Engineer: What surface of the bacterial ribosome maturation factor RimP does this minibinder cover?

The target sequence is: MDKGKVISLLNNALEENKELFLIELKFLADNKIYVEVDGDNGVPLKECIRISREIEHNLDREEEDFSLEVASPDVANPLKVNRQYIKNINRILNVKLRDNTTVQGELKSVSDNEIELEWKVREPKPIGKGKITVVKKATIQFENILESKVKITF

The 68-residue starting binder is: QTLYDFFLDKGFTKEEVKIVLFDGRPVLKDNKDGSFDITFKASRYFPNHPARTYYFYLDKDDNLYPLN

Co-folded model of the target and the binder:
């Protein structure tokens, strides 16, 4: 299998739609090619089809047998790249830190090195009876993140 | 038939279909004759629609056929 040609075909296919980005390209046993692509606004089925055809139609099948799969990430899977965090701004994340604690909050910003989460808690009023809603924030360095997942809510 | 129409026919609202298509996971296996086997995992839970996996066949003329 000419891996360099596959990489070139994939890069060309992704350049045709700047909203799409590569998560992972794998060359697996039995000449299996696995491509995982995400998009800023999701990945339409049409785009998965287009990418698959652009790779498949330009590989020489008579010289080497291969299989090809093109996939988008499951929302339940951990975020793998910075652009996936950006895609999920304003969604609730469950962030597992290296000390195995978890922070849950709304993703407000993403930079190269860190994310900012916000959440609300009910606390006693400073004066008087009852409680108020207080906004809490955390700035979390990527180096301290073990895993981030989008909280699936309805 | 499109994925959009398929999920509408399953009783998803228009808003729910947009979320399913944004969060869903199509996996396309290229059959190398112009057709595809498609697995679509809809991981979001909605009140009347548990998360489940749907299977489709896409023929070379882009006609989509549900298998389950």

Analyst: It covers a target strand from Leu68 to Ser72, the neighbouring helix bearing Leu45, Cys48, Ile49 and Arg53, and a patch around Val75, Arg91 and Phe154. The binder's first strand pairs with that target strand. All structures and binding effects here are computed, not measured.

Engineer: What do F22R, K29I and Y45S do together?

Analyst: Predicted binding is about the same, so the starting design remains the current lead. Binder residue 22 leaves target Asn41 and Lys87 and puts a positive charge near target Arg91, while Ile29 gains contact with target Glu69 and Ser45 still touches target Phe154. Gains and losses may cancel.

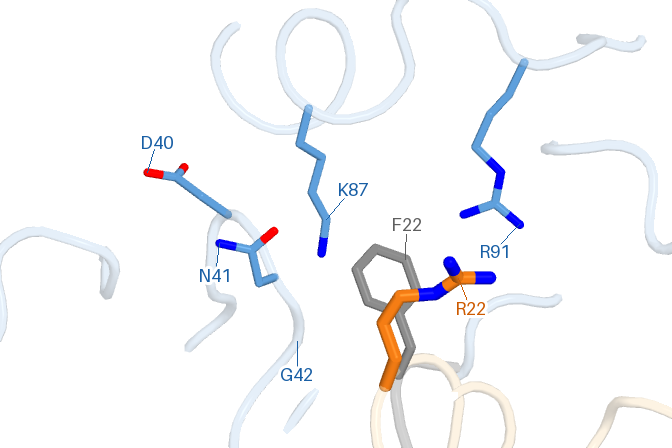
F22R near target Asn41, Lys87 and Arg91, with the old side chain gray, the new one orange and target residues blue. Throughout, dashed lines are the polar contacts of just the one model drawn; the description keeps to bonds found in a majority of the models.

Engineer: And Q1M with Y45S?

Analyst: This variant is predicted to improve binding and becomes the current lead. Binder residue 1 makes no lasting contact either way, and loop residue 45 meets target Phe154 as tyrosine or serine. Binder Asp30 gains a salt bridge to target Arg61, but neither change can be credited alone.

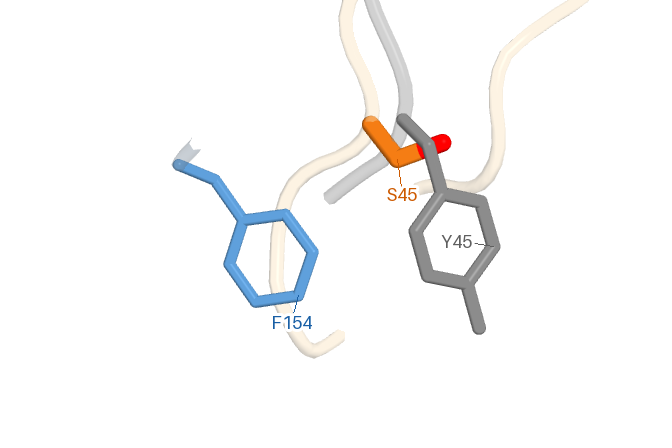
Y45S beside target Phe154.

Engineer: What about L3E, D30P and I38R?

Analyst: They are predicted to impair binding severely, and no reliable complex emerges. Binder Leu3 and Ile38 normally cover target Leu45, where charges probably fit poorly. Proline also lacks the amide hydrogen that binder Asp30 can offer in pairing with target Leu68.

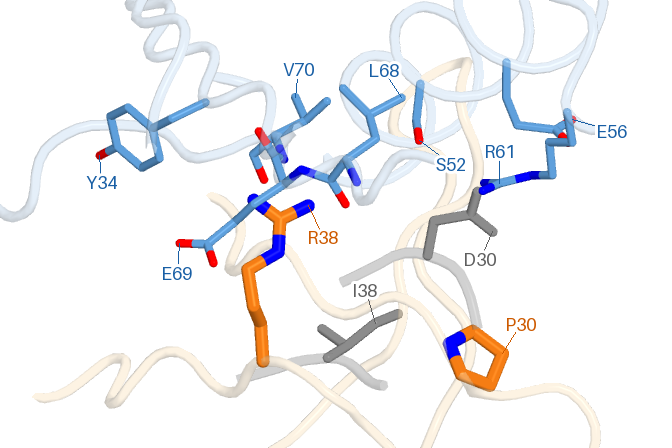
D30P and I38R, overlaid on the earlier design's pose, with target Glu56, Arg61 and Leu68.

Engineer: How do L28Q, F36L and L58E fare?

Analyst: A large impairment of binding is predicted. In the binder's first strand, Gln28 keeps the backbone pairing but loses leucine's contacts with target Leu45 and Ile49. Binder Leu36 reaches target Ile49, and Glu58 forms a salt bridge with target Arg53. Polar groups on this hydrophobic helix face may cost more than they return.

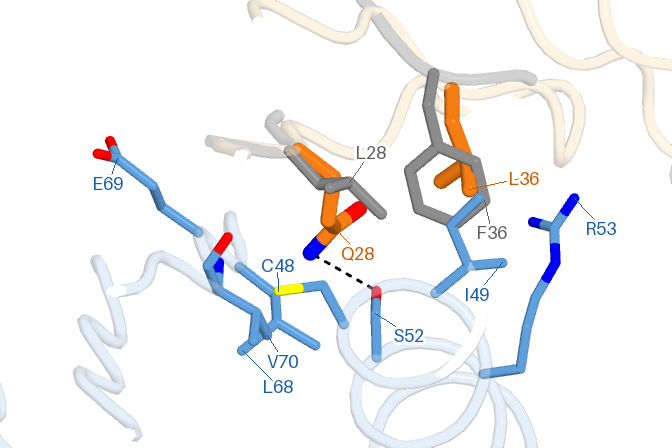
L28Q and F36L against target Cys48, Ile49, Ser52 and Arg53.

Engineer: What follows from D23Y and G24L?

Analyst: The pair is predicted to impair binding greatly. Asp23, in the binder's second helix, forms a salt bridge with target Arg91 and a backbone hydrogen bond with target Val75. Tyrosine loses both, though it reaches target Ile152 and Thr153. Binder Leu24 finds no stable partner.

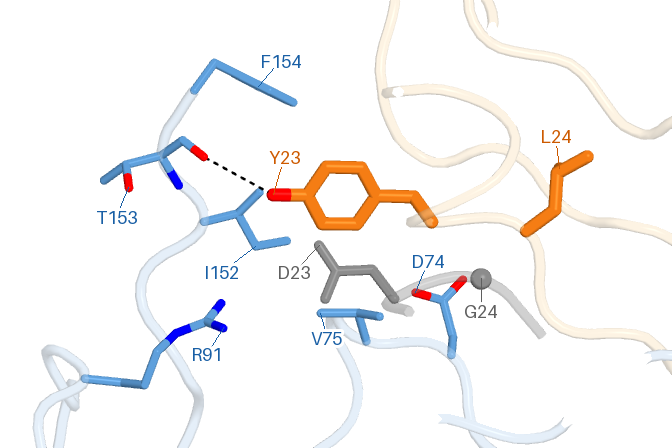
D23Y and G24L near target Val75, Arg91, Ile152 and Thr153.

Engineer: And D23F with K29E?

Analyst: These too are predicted to impair binding greatly. Binder Phe23 only rests against target Val75, and Glu29 sits near the like charge of target Glu69. Both aromatic replacements at 23 remove the salt bridge, suggesting that it matters, although neither comes alone.

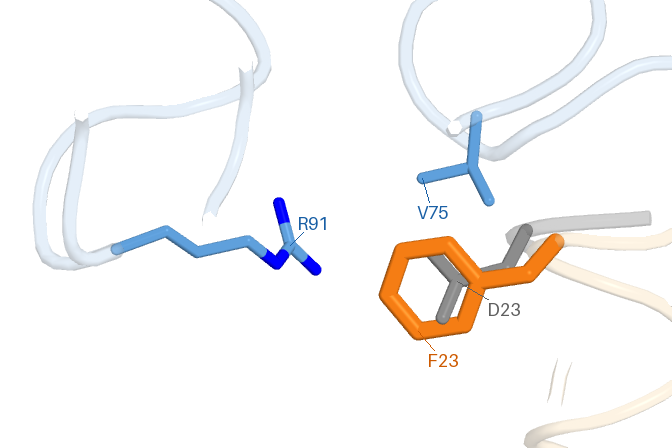
D23F beside target Val75 and Arg91.

Engineer: What happens with F22V and D62A?

Analyst: They are predicted to impair binding. The smaller binder Val22 keeps target Asn41 but no longer reaches Lys87 or Arg91, and binder Ala62 gives up a salt bridge to target Arg53. Either loss could be responsible.

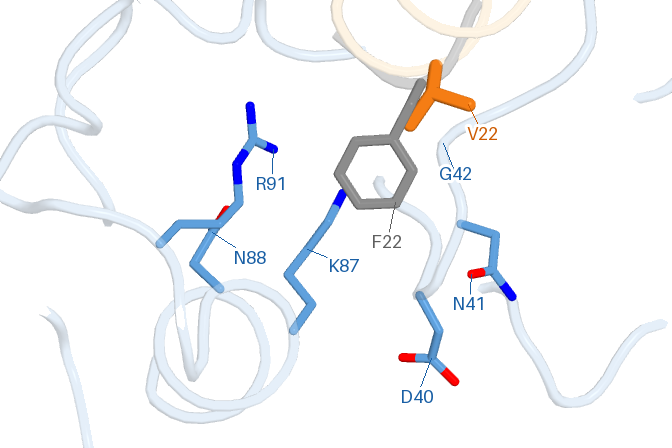
F22V near target Asn41, Lys87 and Arg91.

Engineer: What does K29I do alone?

Analyst: It is predicted to improve binding and joins the current lead. The binder's lysine only grazes target Leu68, whereas isoleucine lies against target Glu69. Its branched side chain also suits a strand, which may steady the pairing.

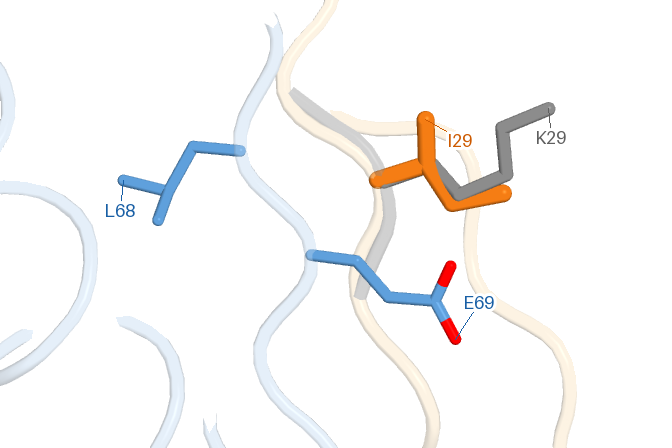
K29I beside target Leu68 and Glu69.

Engineer: And F22R alone?

Analyst: That change is predicted to impair binding sharply. The binder's phenylalanine ring rests on target Asn41, Lys87 and Arg91. Arginine loses this packing and brings like charges together, apparently with nothing here to compensate.

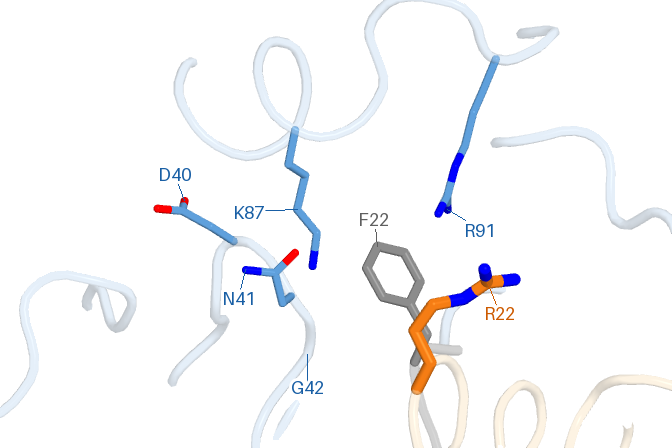
F22R with target Asn41, Lys87 and Arg91.

Engineer: How about V27N?

Analyst: It is predicted to impair binding. Binder Asn27 keeps valine's contacts with target Glu69 and Ala71 and adds a hydrogen bond to the former, but binder Lys41 loses its salt bridge to target Asp74. Asparagine's weaker preference for strands may contribute.

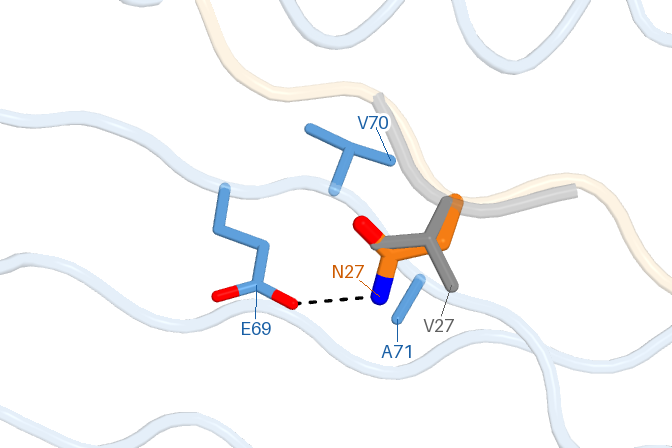
V27N beside target Glu69, Val70 and Ala71.

Engineer: What does S45F do?

Analyst: Phenylalanine here is predicted to impair binding greatly. The binder's serine sits against target Phe154, while the ring only brushes that residue and target Ile152. The bridge from binder Lys41 to target Asp74 also disappears. This loop seems to accommodate a small residue better.

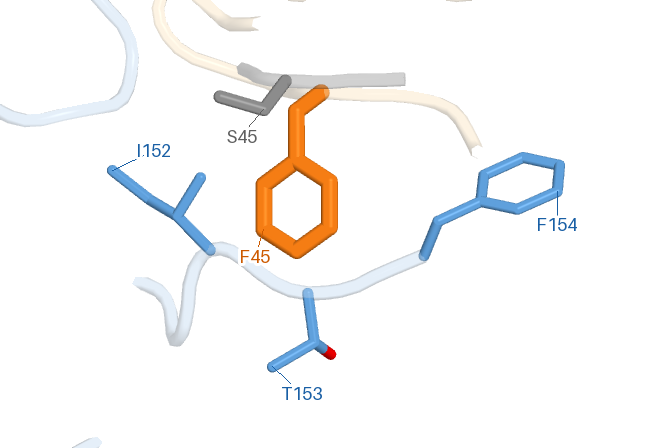
S45F near target Ile152, Thr153 and Phe154.

Engineer: And P26L with F36Y?

Analyst: Predicted binding hardly moves, so neither is kept. Binder Leu26 reaches target Leu45, and Tyr36 hydrogen-bonds to target Arg53 and Glu56. Meanwhile binder Phe22 trades its usual partners for target Val43 and Pro44, perhaps offsetting those gains.

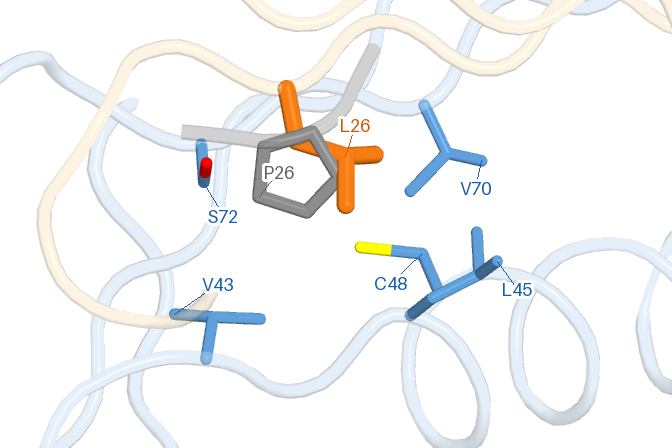
P26L near target Leu45, Cys48 and Ser72.

Engineer: What about I29M and K60A?

Analyst: They leave predicted binding essentially unchanged, and the current lead stands. Binder Met29 meets target Glu69 as isoleucine does, and binder loop residue 60 only skims target Arg53 in either form.

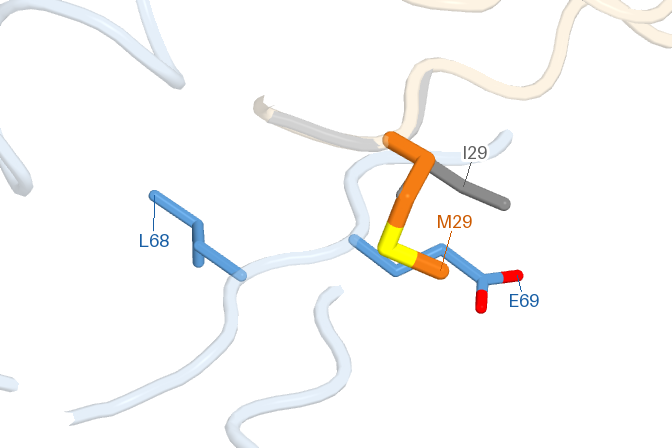
I29M beside target Leu68 and Glu69.

Engineer: How do E16Q, F22R and P26L fare together?

Analyst: The combination is predicted to improve binding, and all three enter the current lead. Binder Leu26 exchanges proline's packing on target Cys48 and Ser72 for Leu45, and adds a backbone hydrogen bond to Ser72. Binder residue 16 has no persistent contact either way, and Arg22 still faces target Arg91. The contacts do not explain why F22R is tolerated in this company.

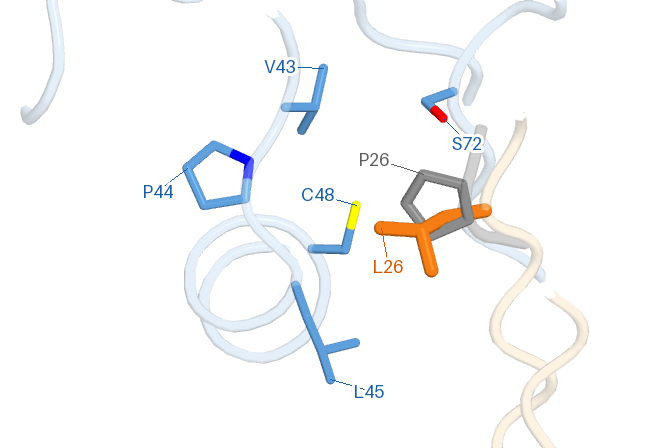
P26L with target Leu45, Cys48 and Ser72.

Engineer: What comes of L28Y and L58D?

Analyst: They are predicted to impair binding heavily. The bulkier binder Tyr28 loses target Leu45 and touches Ser52 instead, while Asp58, in the binder's third strand, nearly loses target Ile49. Again, the helix face appears to prefer leucines.

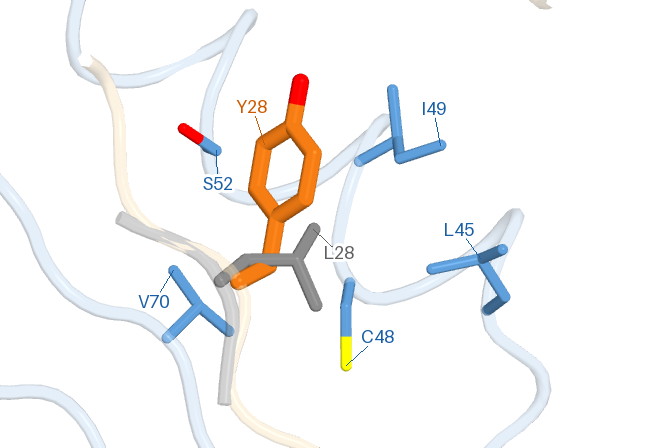
L28Y against target Leu45, Cys48, Ile49 and Ser52.

Engineer: And I29V, D30N and L58P?

Analyst: Binding is predicted to be severely impaired. Binder Val29 still meets target Glu69, but Asn30 replaces the salt bridge to target Arg61 with a hydrogen bond, and binder Lys32 loses its bridge to target Asp65. Binder Pro58 leaves target Ile49 and may distort its own strand.

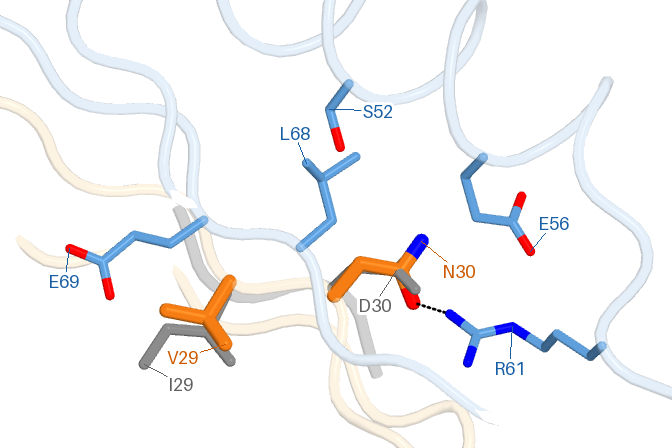
D30N and I29V near target Glu56, Arg61, Leu68 and Glu69.

Engineer: What does L26E do?

Analyst: Predicted binding stays level, so leucine remains. Binder Glu26 swaps packing on target Leu45 for a hydrogen bond to its backbone, touches target Cys48 and keeps both bonds to target Ser72. The backbone may matter more here than the side chain.

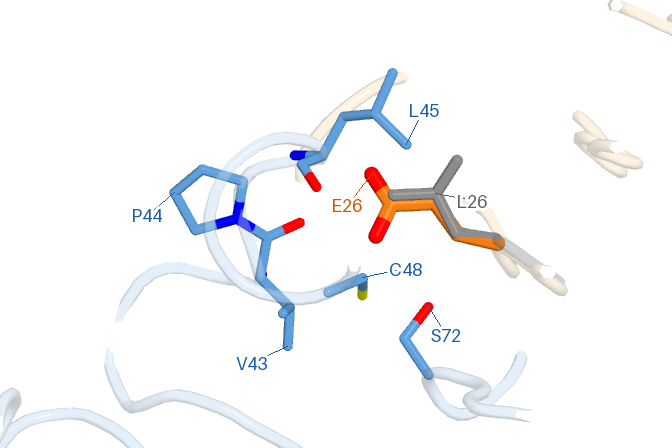
L26E near target Leu45, Cys48 and Ser72.

Engineer: Which design comes out best overall?

Analyst: The one carrying Q1M, E16Q, F22R, P26L, K29I and Y45S. Together these are predicted to improve binding greatly over the start, with a confidently modelled interface.

Its sequence is: MTLYDFFLDKGFTKEQVKIVLRDGRLVLIDNKDGSFDITFKASRSFPNHPARTYYFYLDKDDNLYPLN

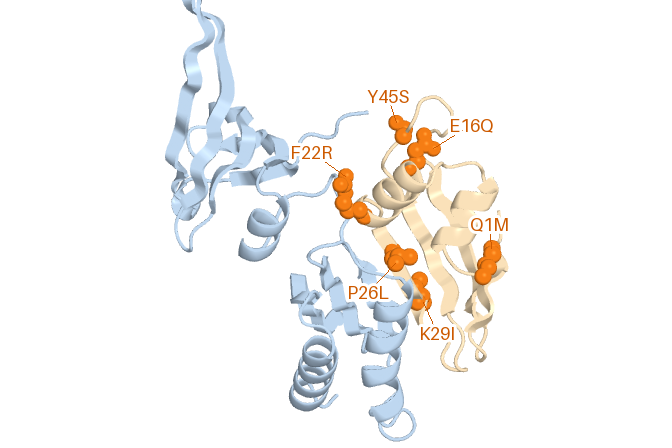
The whole final complex, with the target pale blue, the binder pale orange and side chains that differ from the start as orange spheres.

Engineer: So what does this target want from a binder?

Analyst: The predictions favor a strand whose residues 26, 28 and 30 pair with the backbone of target Ser72, Val70 and Leu68, with nonpolar side chains at binder positions 27 and 29 against target Glu69. They favor hydrophobic cover for target Leu45, Cys48 and Ile49, supplied by binder Leu3, Leu28, Ile38 and Leu58. Around that patch, binder Asp23, Asp30 and Asp62 match target Arg91, Arg61 and Arg53, although the evidence for both the cover and these charges comes from combined changes.

They disfavor polar or charged replacements in that cover, proline at binder positions 30 or 58, and aromatic rings at 23 or 45, where aspartate and serine respectively fare better. Arginine at binder position 22 calls for caution: it appears in the best design, yet alone it is predicted to impair binding sharply.